Client: The target is an Mth938-like domain-containing protein from Hyphomicrobiales, possibly a single domain of it: MSHRGSILALPSGIRAITLDNITDIDAALIDLALAEPAGLDILIIGSGAQLTPISLTHKNKLKAAGVGCETMATGAAVRTYNLLTDEGRRAGALLIAVA

The starting design is an 85-residue minibinder: MRRRYSWRSALLMFMNYIDDGAPEHAAERLKDAAEAYASSEDEEIIRRGARDLERAVESIEDEELREEFREKVEEYRELIEEARR

The two are predicted to dock like this:
């Protein structure tokens, strides 16, 4: 079985999440990413089939913590995350599943 | 404040944003790519920079976007070439 849902990949580990839509991201999920013990340089957001921006509140929270944020379609996000990780960057990915 | 993207990741994101119809985000990533090329410690990376940017822009299917980004690459080519000396 392939992955059935959305994923939060962080330097500390990868986990399944139950979000189907980027608008369902809550502050707790952002806080989890920001709690990375060794820090996080950038969070790549895969918003689904096409780019849909995250809320300004979430974007500002990441910016205030010094974490870069790029949002794109989920397929592109996976490729970008893999490249950043291969380059040794402290990257995370919040990947909303494509239905 | 420090730039976090390599020229590879910046170019990849540039093309992703072009494909996603987000040219303003794409323009920021193209600038990031140009700066990464120009500031590289590897002269071979600097040397290929203008060609890499031109190739990426020429792959854009929309003619108006392609022309807009050609103009940006021209400015960035000069930046990269000055870094070579």
């Amino acid at each position: 079985m392939s992955h059935r849902g959305s994923i939060l990949a962080l330097p500390s580990g990868i986990r399944a999440i139950t979000l189907d839509n980027i608008t369902d991201i809550d502050a707790a999920l952002i806080d989890l990413a920001l709690a990375e013990p060794a820090g996080l340089d950038i969070l790549i957001i895969g918003s689904g089939a096409q780019l849909t921006p995250i809320s300004l509140t979430h974007k500002n929270k990441l910016k205030a913590a010094g974490v870069g944020c790029e949002t794109m379609a989920t397929g592109a996000a996976v490729r970008t995350y893999n490249l950043l990780t291969d380059e040794g960057r402290r990257a995370g990915a919040l990947l909303i599943a494509v239905a | 404040m420090r730039r976090r993207y390599s020229w590879r990741s910046a170019l990849l994101m540039f093309m992703n944003y072009i494909d996603d119809g987000a040219p303003e985000h794409a323009a920021e990533r193209l600038k990031d790519a140009a700066e990464a090329y120009a500031s590289s410690e590897d002269e071979e990376i600097i040397r290929r920079g203008a060609r890499d940017l031109e190739r990426a822009v020429e792959s854009i299917e929309d003619e108006e976007l392609r022309e807009e980004f050609r103009e940006k690459v021209e400015e960035y080519r000069e930046l990269i070439e000055e870094a070579r000396r």

Where does it sit?

Consultant: All structures and binding effects here are inferred by computation, not observed. The binder's opening loop and first helix lie against target strand residues I42, E70 and T71, helix residues A76, T80, L83, L84 and E87, and loop residues L51, A73 and R89. Its second helix also reaches E70. Each variant is compared with the reference, the best design so far.

Client: Binder L12, in the first helix, packs against target T80 and L83. What does L12→F do?

Consultant: Predicted binding is reduced. The ring keeps those partners and adds target R79, but binder M13 loses target L84. The extra bulk may shift the helix.

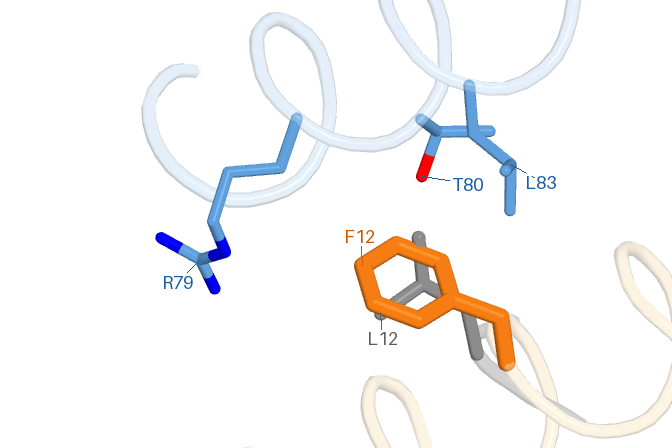
L12→F beside target R79, T80 and L83, with the old side chain gray, the new one orange and target residues blue. Here and below, any dashes link polar atoms that lie close in one sampled model; the text follows the consensus of the predictions, so the two can differ.

Client: In the binder's loop, Y5 rests on target I42 and E70 and hydrogen-bonds to E70. What about Y5→R?

Consultant: It ranks far worse, with no reliable docking arrangement. Arginine could pair with glutamate, but probably cannot replace the ring's packing.

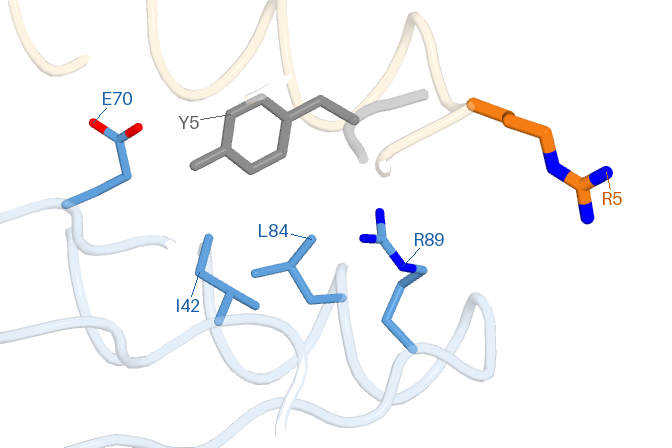
Y5→R overlaid on the earlier pose, with target I42, E70, L84 and R89.

Client: Binder R29, in the second helix, forms a salt bridge with target E70. And R29→N?

Consultant: This is expected to hurt greatly, and the binder's placement becomes uncertain. A short, polar side chain may be a poor substitute for arginine's long stem.

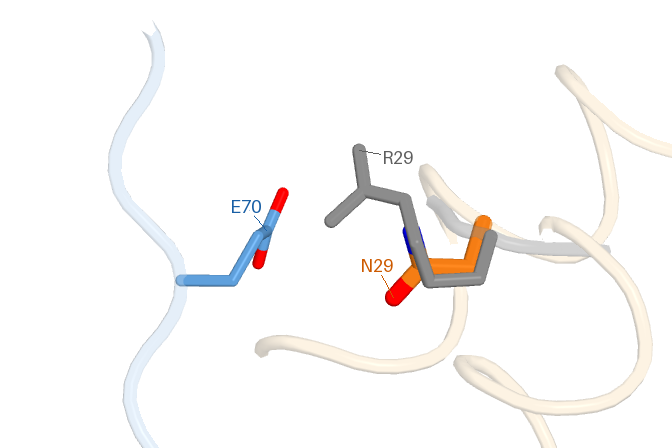
R29→N with target E70.

Client: W7, in the binder's first helix, has no lasting target contact. Does W7→F matter?

Consultant: The variant is inferior by the score. Phenylalanine makes no steady contact either, so the interface offers no explanation.

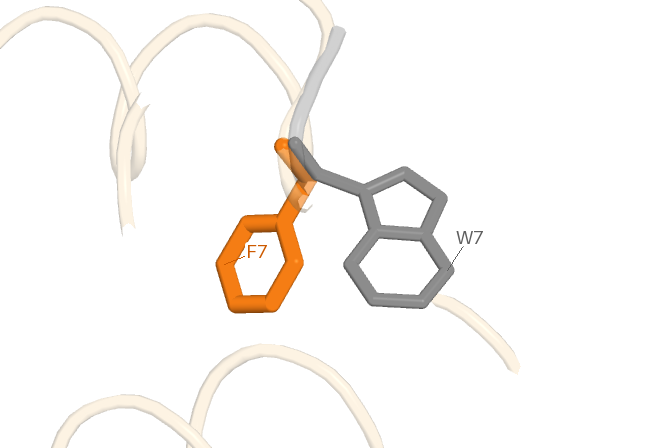
W7→F, with no target residue close enough to show.

Client: Binder Y17 packs on target L51 and hydrogen-bonds to E70 and the T71 backbone. How does Y17→K fare?

Consultant: Predicted binding is sharply reduced, and no dependable pose emerges. Tyrosine offers a flat packing surface and a firmly positioned hydroxyl, which flexible lysine probably cannot imitate.

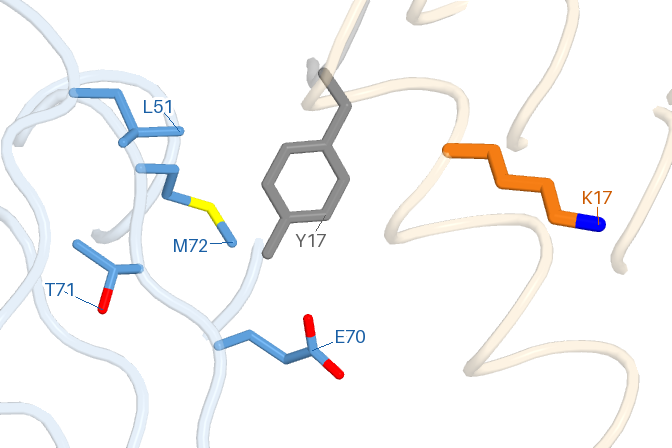
Y17→K overlaid on the earlier pose, with target L51, E70, T71 and M72.

Client: Back at the binder's salt bridge to target E70, what about R29→D?

Consultant: It ranks much worse, without a credible pose. Aspartate is short and would likely also repel E70.

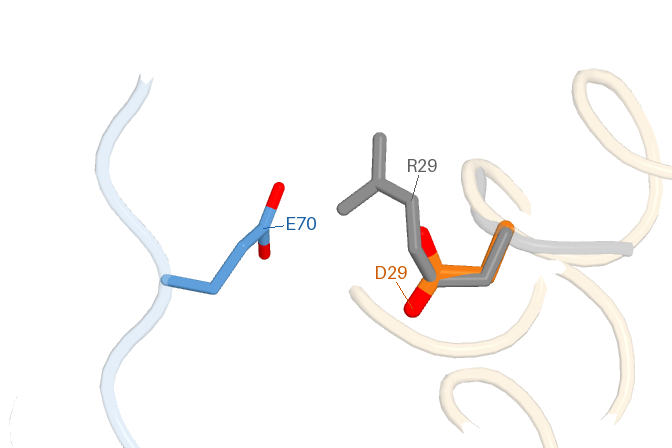
R29→D overlaid on the earlier pose, with target E70.

Client: Binder N16 touches target A76 and hydrogen-bonds to T80. What follows from N16→E?

Consultant: Predicted binding is improved, making this the reference. Glutamate keeps A76 and trades the hydrogen bond for a salt bridge with target R79. Binder M13 and Y17 both gain target M72, while L12 loses T80 and M13 loses L84. An acid of this length may pair with R79 while letting the helix settle toward M72.

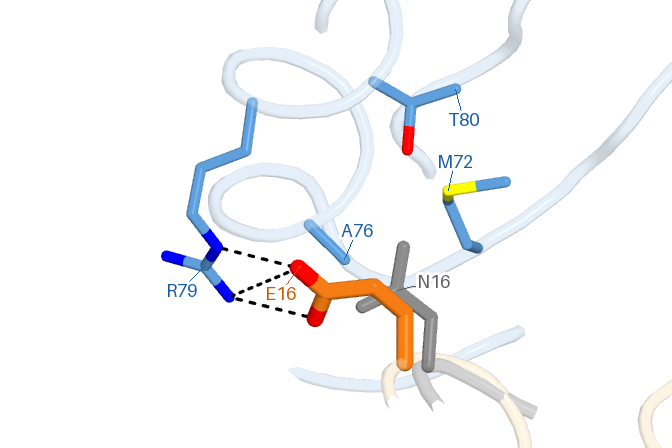
N16→E with target M72, A76, R79 and T80.

Client: With E16 in place, binder R29 still pairs with target E70. What does R29→D do now?

Consultant: Again it is far inferior by the score, and the docking is unresolved. The new salt bridge apparently cannot make up for a short acid near E70.

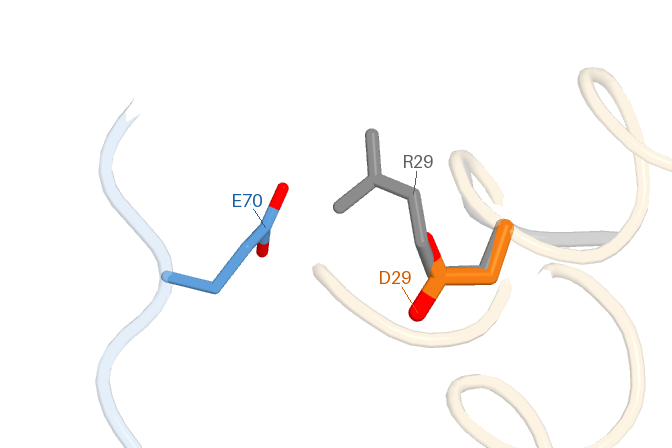
R29→D in the E16 design, overlaid on the earlier pose, with target E70.

Client: Binder E16 contacts target A76 and R79. How about E16→D?

Consultant: That is predicted to impair binding severely. Aspartate keeps A76 and the salt bridge, and even hydrogen-bonds to target T80, but binder Y17 loses target M72. Perhaps the shorter acid reaches R79 only by pulling the helix out of position.

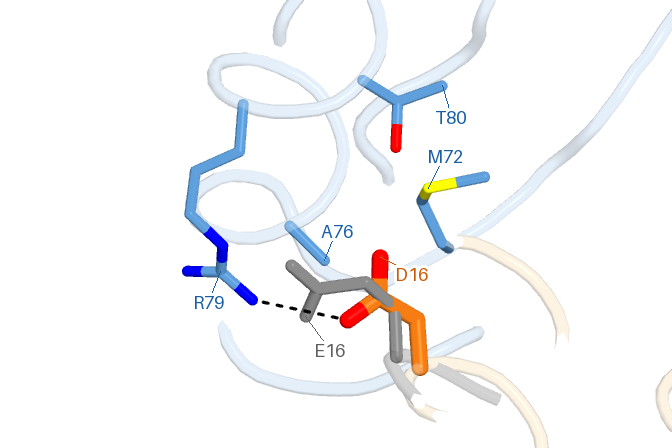
E16→D with target M72, A76, R79 and T80.

Client: Binder S9, early in the first helix, lies against target L83. What happens with S9→F?

Consultant: It ranks far worse, and the complex cannot be modelled with confidence. There is probably too little room for a ring against the target's helix.

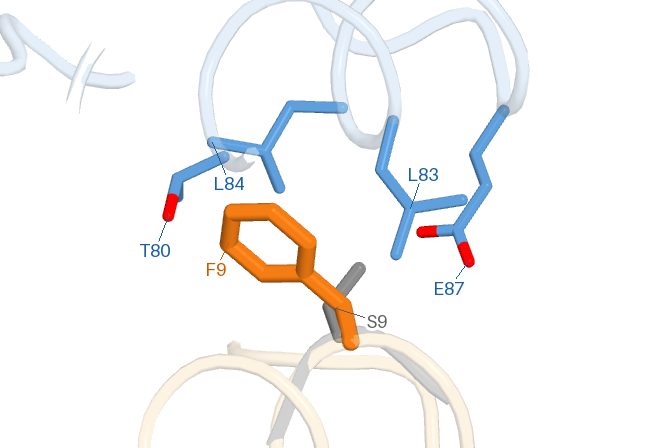
S9→F overlaid on the earlier pose, with target T80, L83, L84 and E87.

Client: Farther along, binder D20 packs on target L51 and hydrogen-bonds to the A73 backbone. And D20→Q?

Consultant: It is superior by the score and joins E16 in the reference. Glutamine keeps the backbone hydrogen bond and packs on target M72 and A73 instead of L51. A longer, neutral side chain plausibly suits this largely nonpolar patch, since covering a charge is costly.

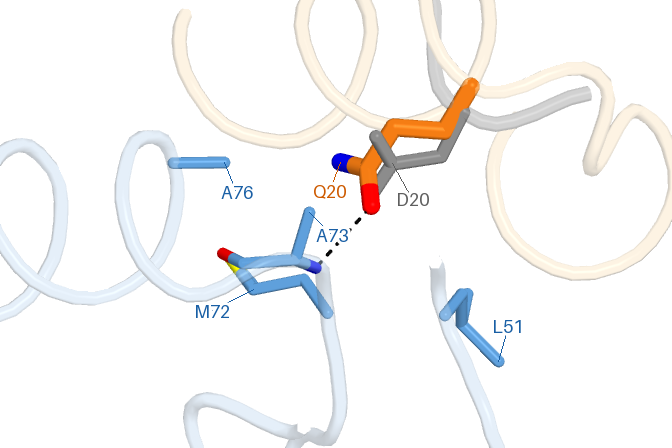
D20→Q with target L51, M72, A73 and A76.

Client: Binder E16 still touches target A76 and pairs with R79. What about E16→M?

Consultant: The mutation is expected to hurt considerably. Methionine retains A76 but cannot form the salt bridge, and binder S9 loses a hydrogen bond it has with target E87 in the reference. Together with the aspartate result, this suggests that charge and reach both matter.

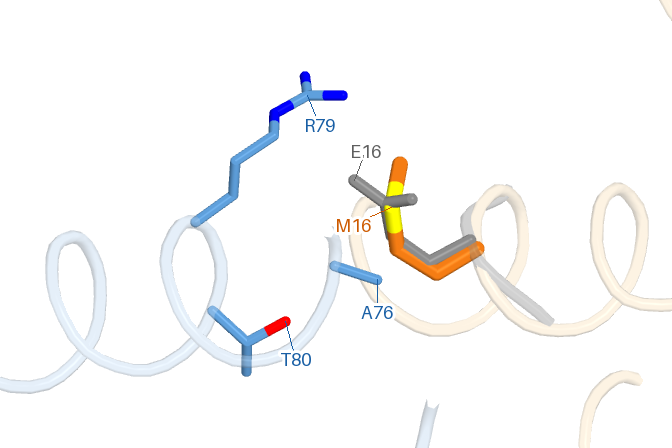
E16→M with target A76, R79 and T80.

Client: R3, in the binder's opening loop, makes no consistent target contact. What does R3→F do?

Consultant: It ranks better, so the reference now carries F3, E16 and Q20. The ring packs against target D41, I42, L84 and R89. Binder Y5 gives up a contact with L84, and S9 its hydrogen bond to E87. Covering these nonpolar side chains and the stem of R89 likely outweighs those losses.

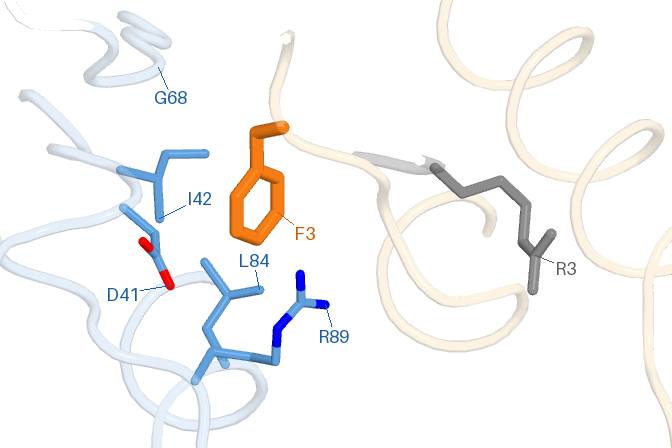
R3→F, with the old binder overlaid on the new pose, beside target D41, I42, G68, L84 and R89.

Client: L65, in the binder's fourth helix, has no steady target contact. And L65→I?

Consultant: Predicted binding is essentially unchanged, and the reference stays. Isoleucine is similarly hydrophobic and also stays off the target.

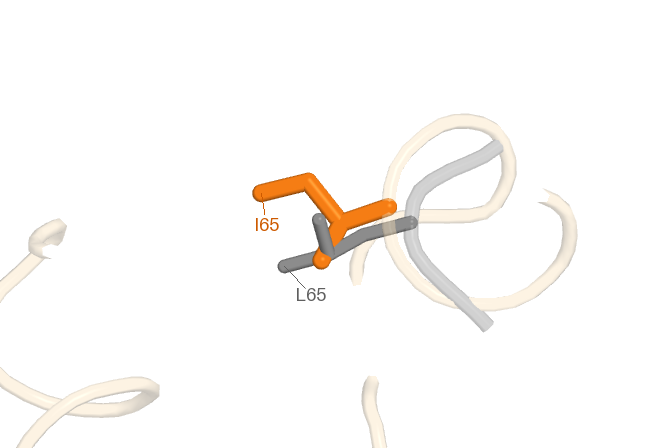
L65→I, with no target residue near enough to draw.

Client: R48, in the binder's third helix, also lacks a regular target partner. What about R48→S?

Consultant: It ranks about level and is not kept. Serine gains no contact, and the charge here seems to matter little.

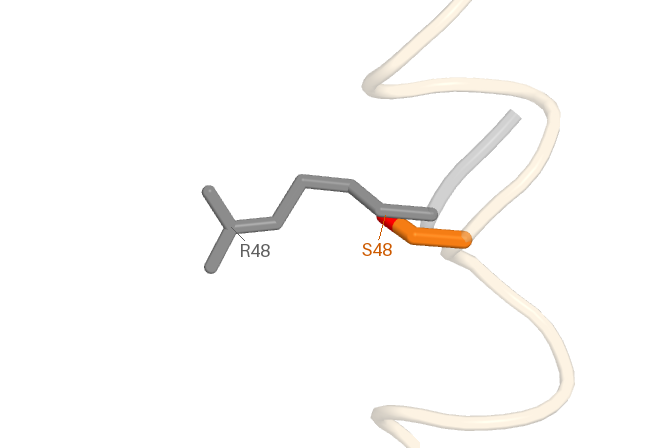
R48→S, with no target residue close enough to appear.

Client: Returning to binder S9, against target L83, how does S9→H fare?

Consultant: It is predicted to impair binding heavily, leaving no trustworthy pose. Polar histidine fares like phenylalanine, which points to size as the likely problem.

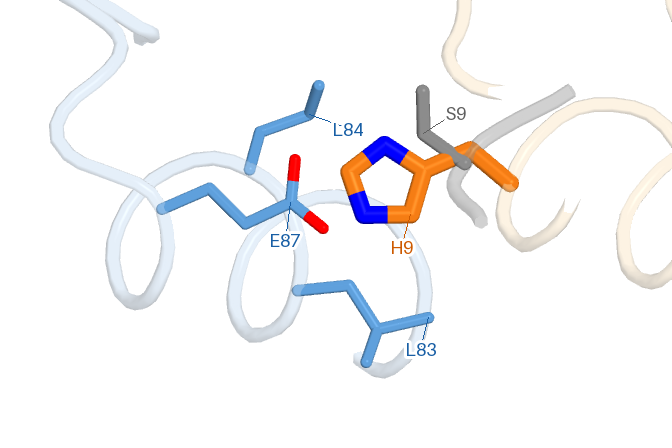
S9→H with target L83, L84 and E87.

Client: And R29→M, at the binder's salt bridge to target E70?

Consultant: Predicted binding is about the same, so the reference keeps arginine. Methionine only grazes E70, and binder Y5 loses its hydrogen bond to that residue. The salt bridge therefore looks dispensable in this design. Length may be what asparagine and aspartate lack, although those variants come from earlier references.

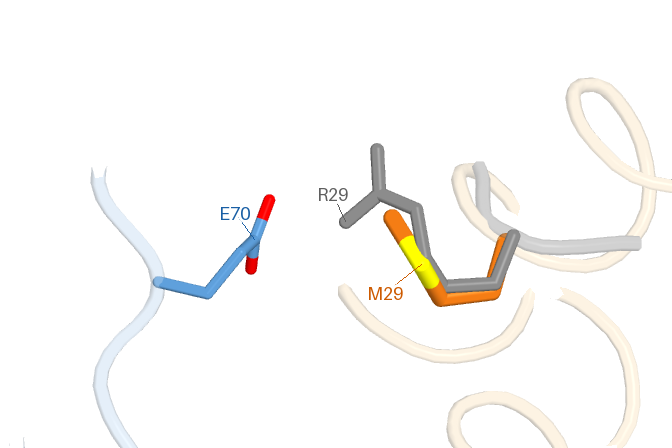
R29→M with target E70.

Client: Which design is best overall?

Consultant: The one carrying R3→F/N16→E/D20→Q, which ranks far better than the start and has a confidently predicted interface: MRFRYSWRSALLMFMEYIDQGAPEHAAERLKDAAEAYASSEDEEIIRRGARDLERAVESIEDEELREEFREKVEEYRELIEEARR

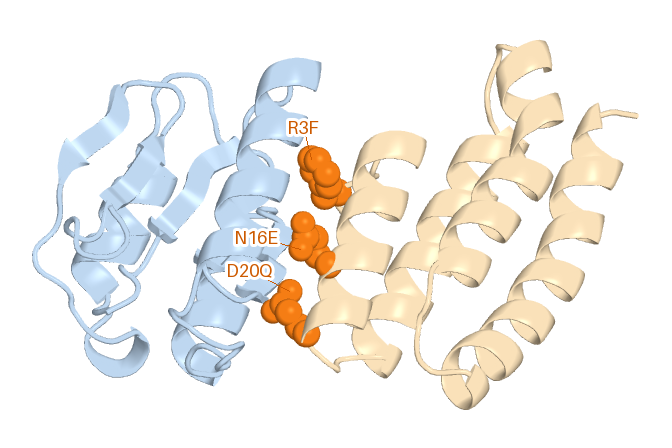
The final complex, with the target pale blue, the binder pale orange and the side chains that differ from the start as orange spheres.

Client: So what does this target want from a binder?

Consultant: In the binder's loop, the predictions favor phenylalanine at 3, over target I42 and L84, and tyrosine at 5, against I42 and E70. Beside them, the binder's R4 backbone hydrogen-bonds to target R89, and S6 to target E87, though neither is varied here.

Along the first helix, they favor small serine at 9 and leucine at 12 against target L83, and glutamate at 16 to reach R79. Tyrosine at 17 serves target L51, E70, T71 and M72, and neutral glutamine at 20 suits M72 and A73. Binder M13, also unvaried, packs on target E70, M72 and T80. Position 29 appears to need a long side chain, either arginine or methionine.

The predictions argue against rings at 9, phenylalanine at 7 or 12, aspartate or methionine at 16, and short polar residues at 29. They also disfavor trading either interface tyrosine for a positive charge, even with target E70 so close.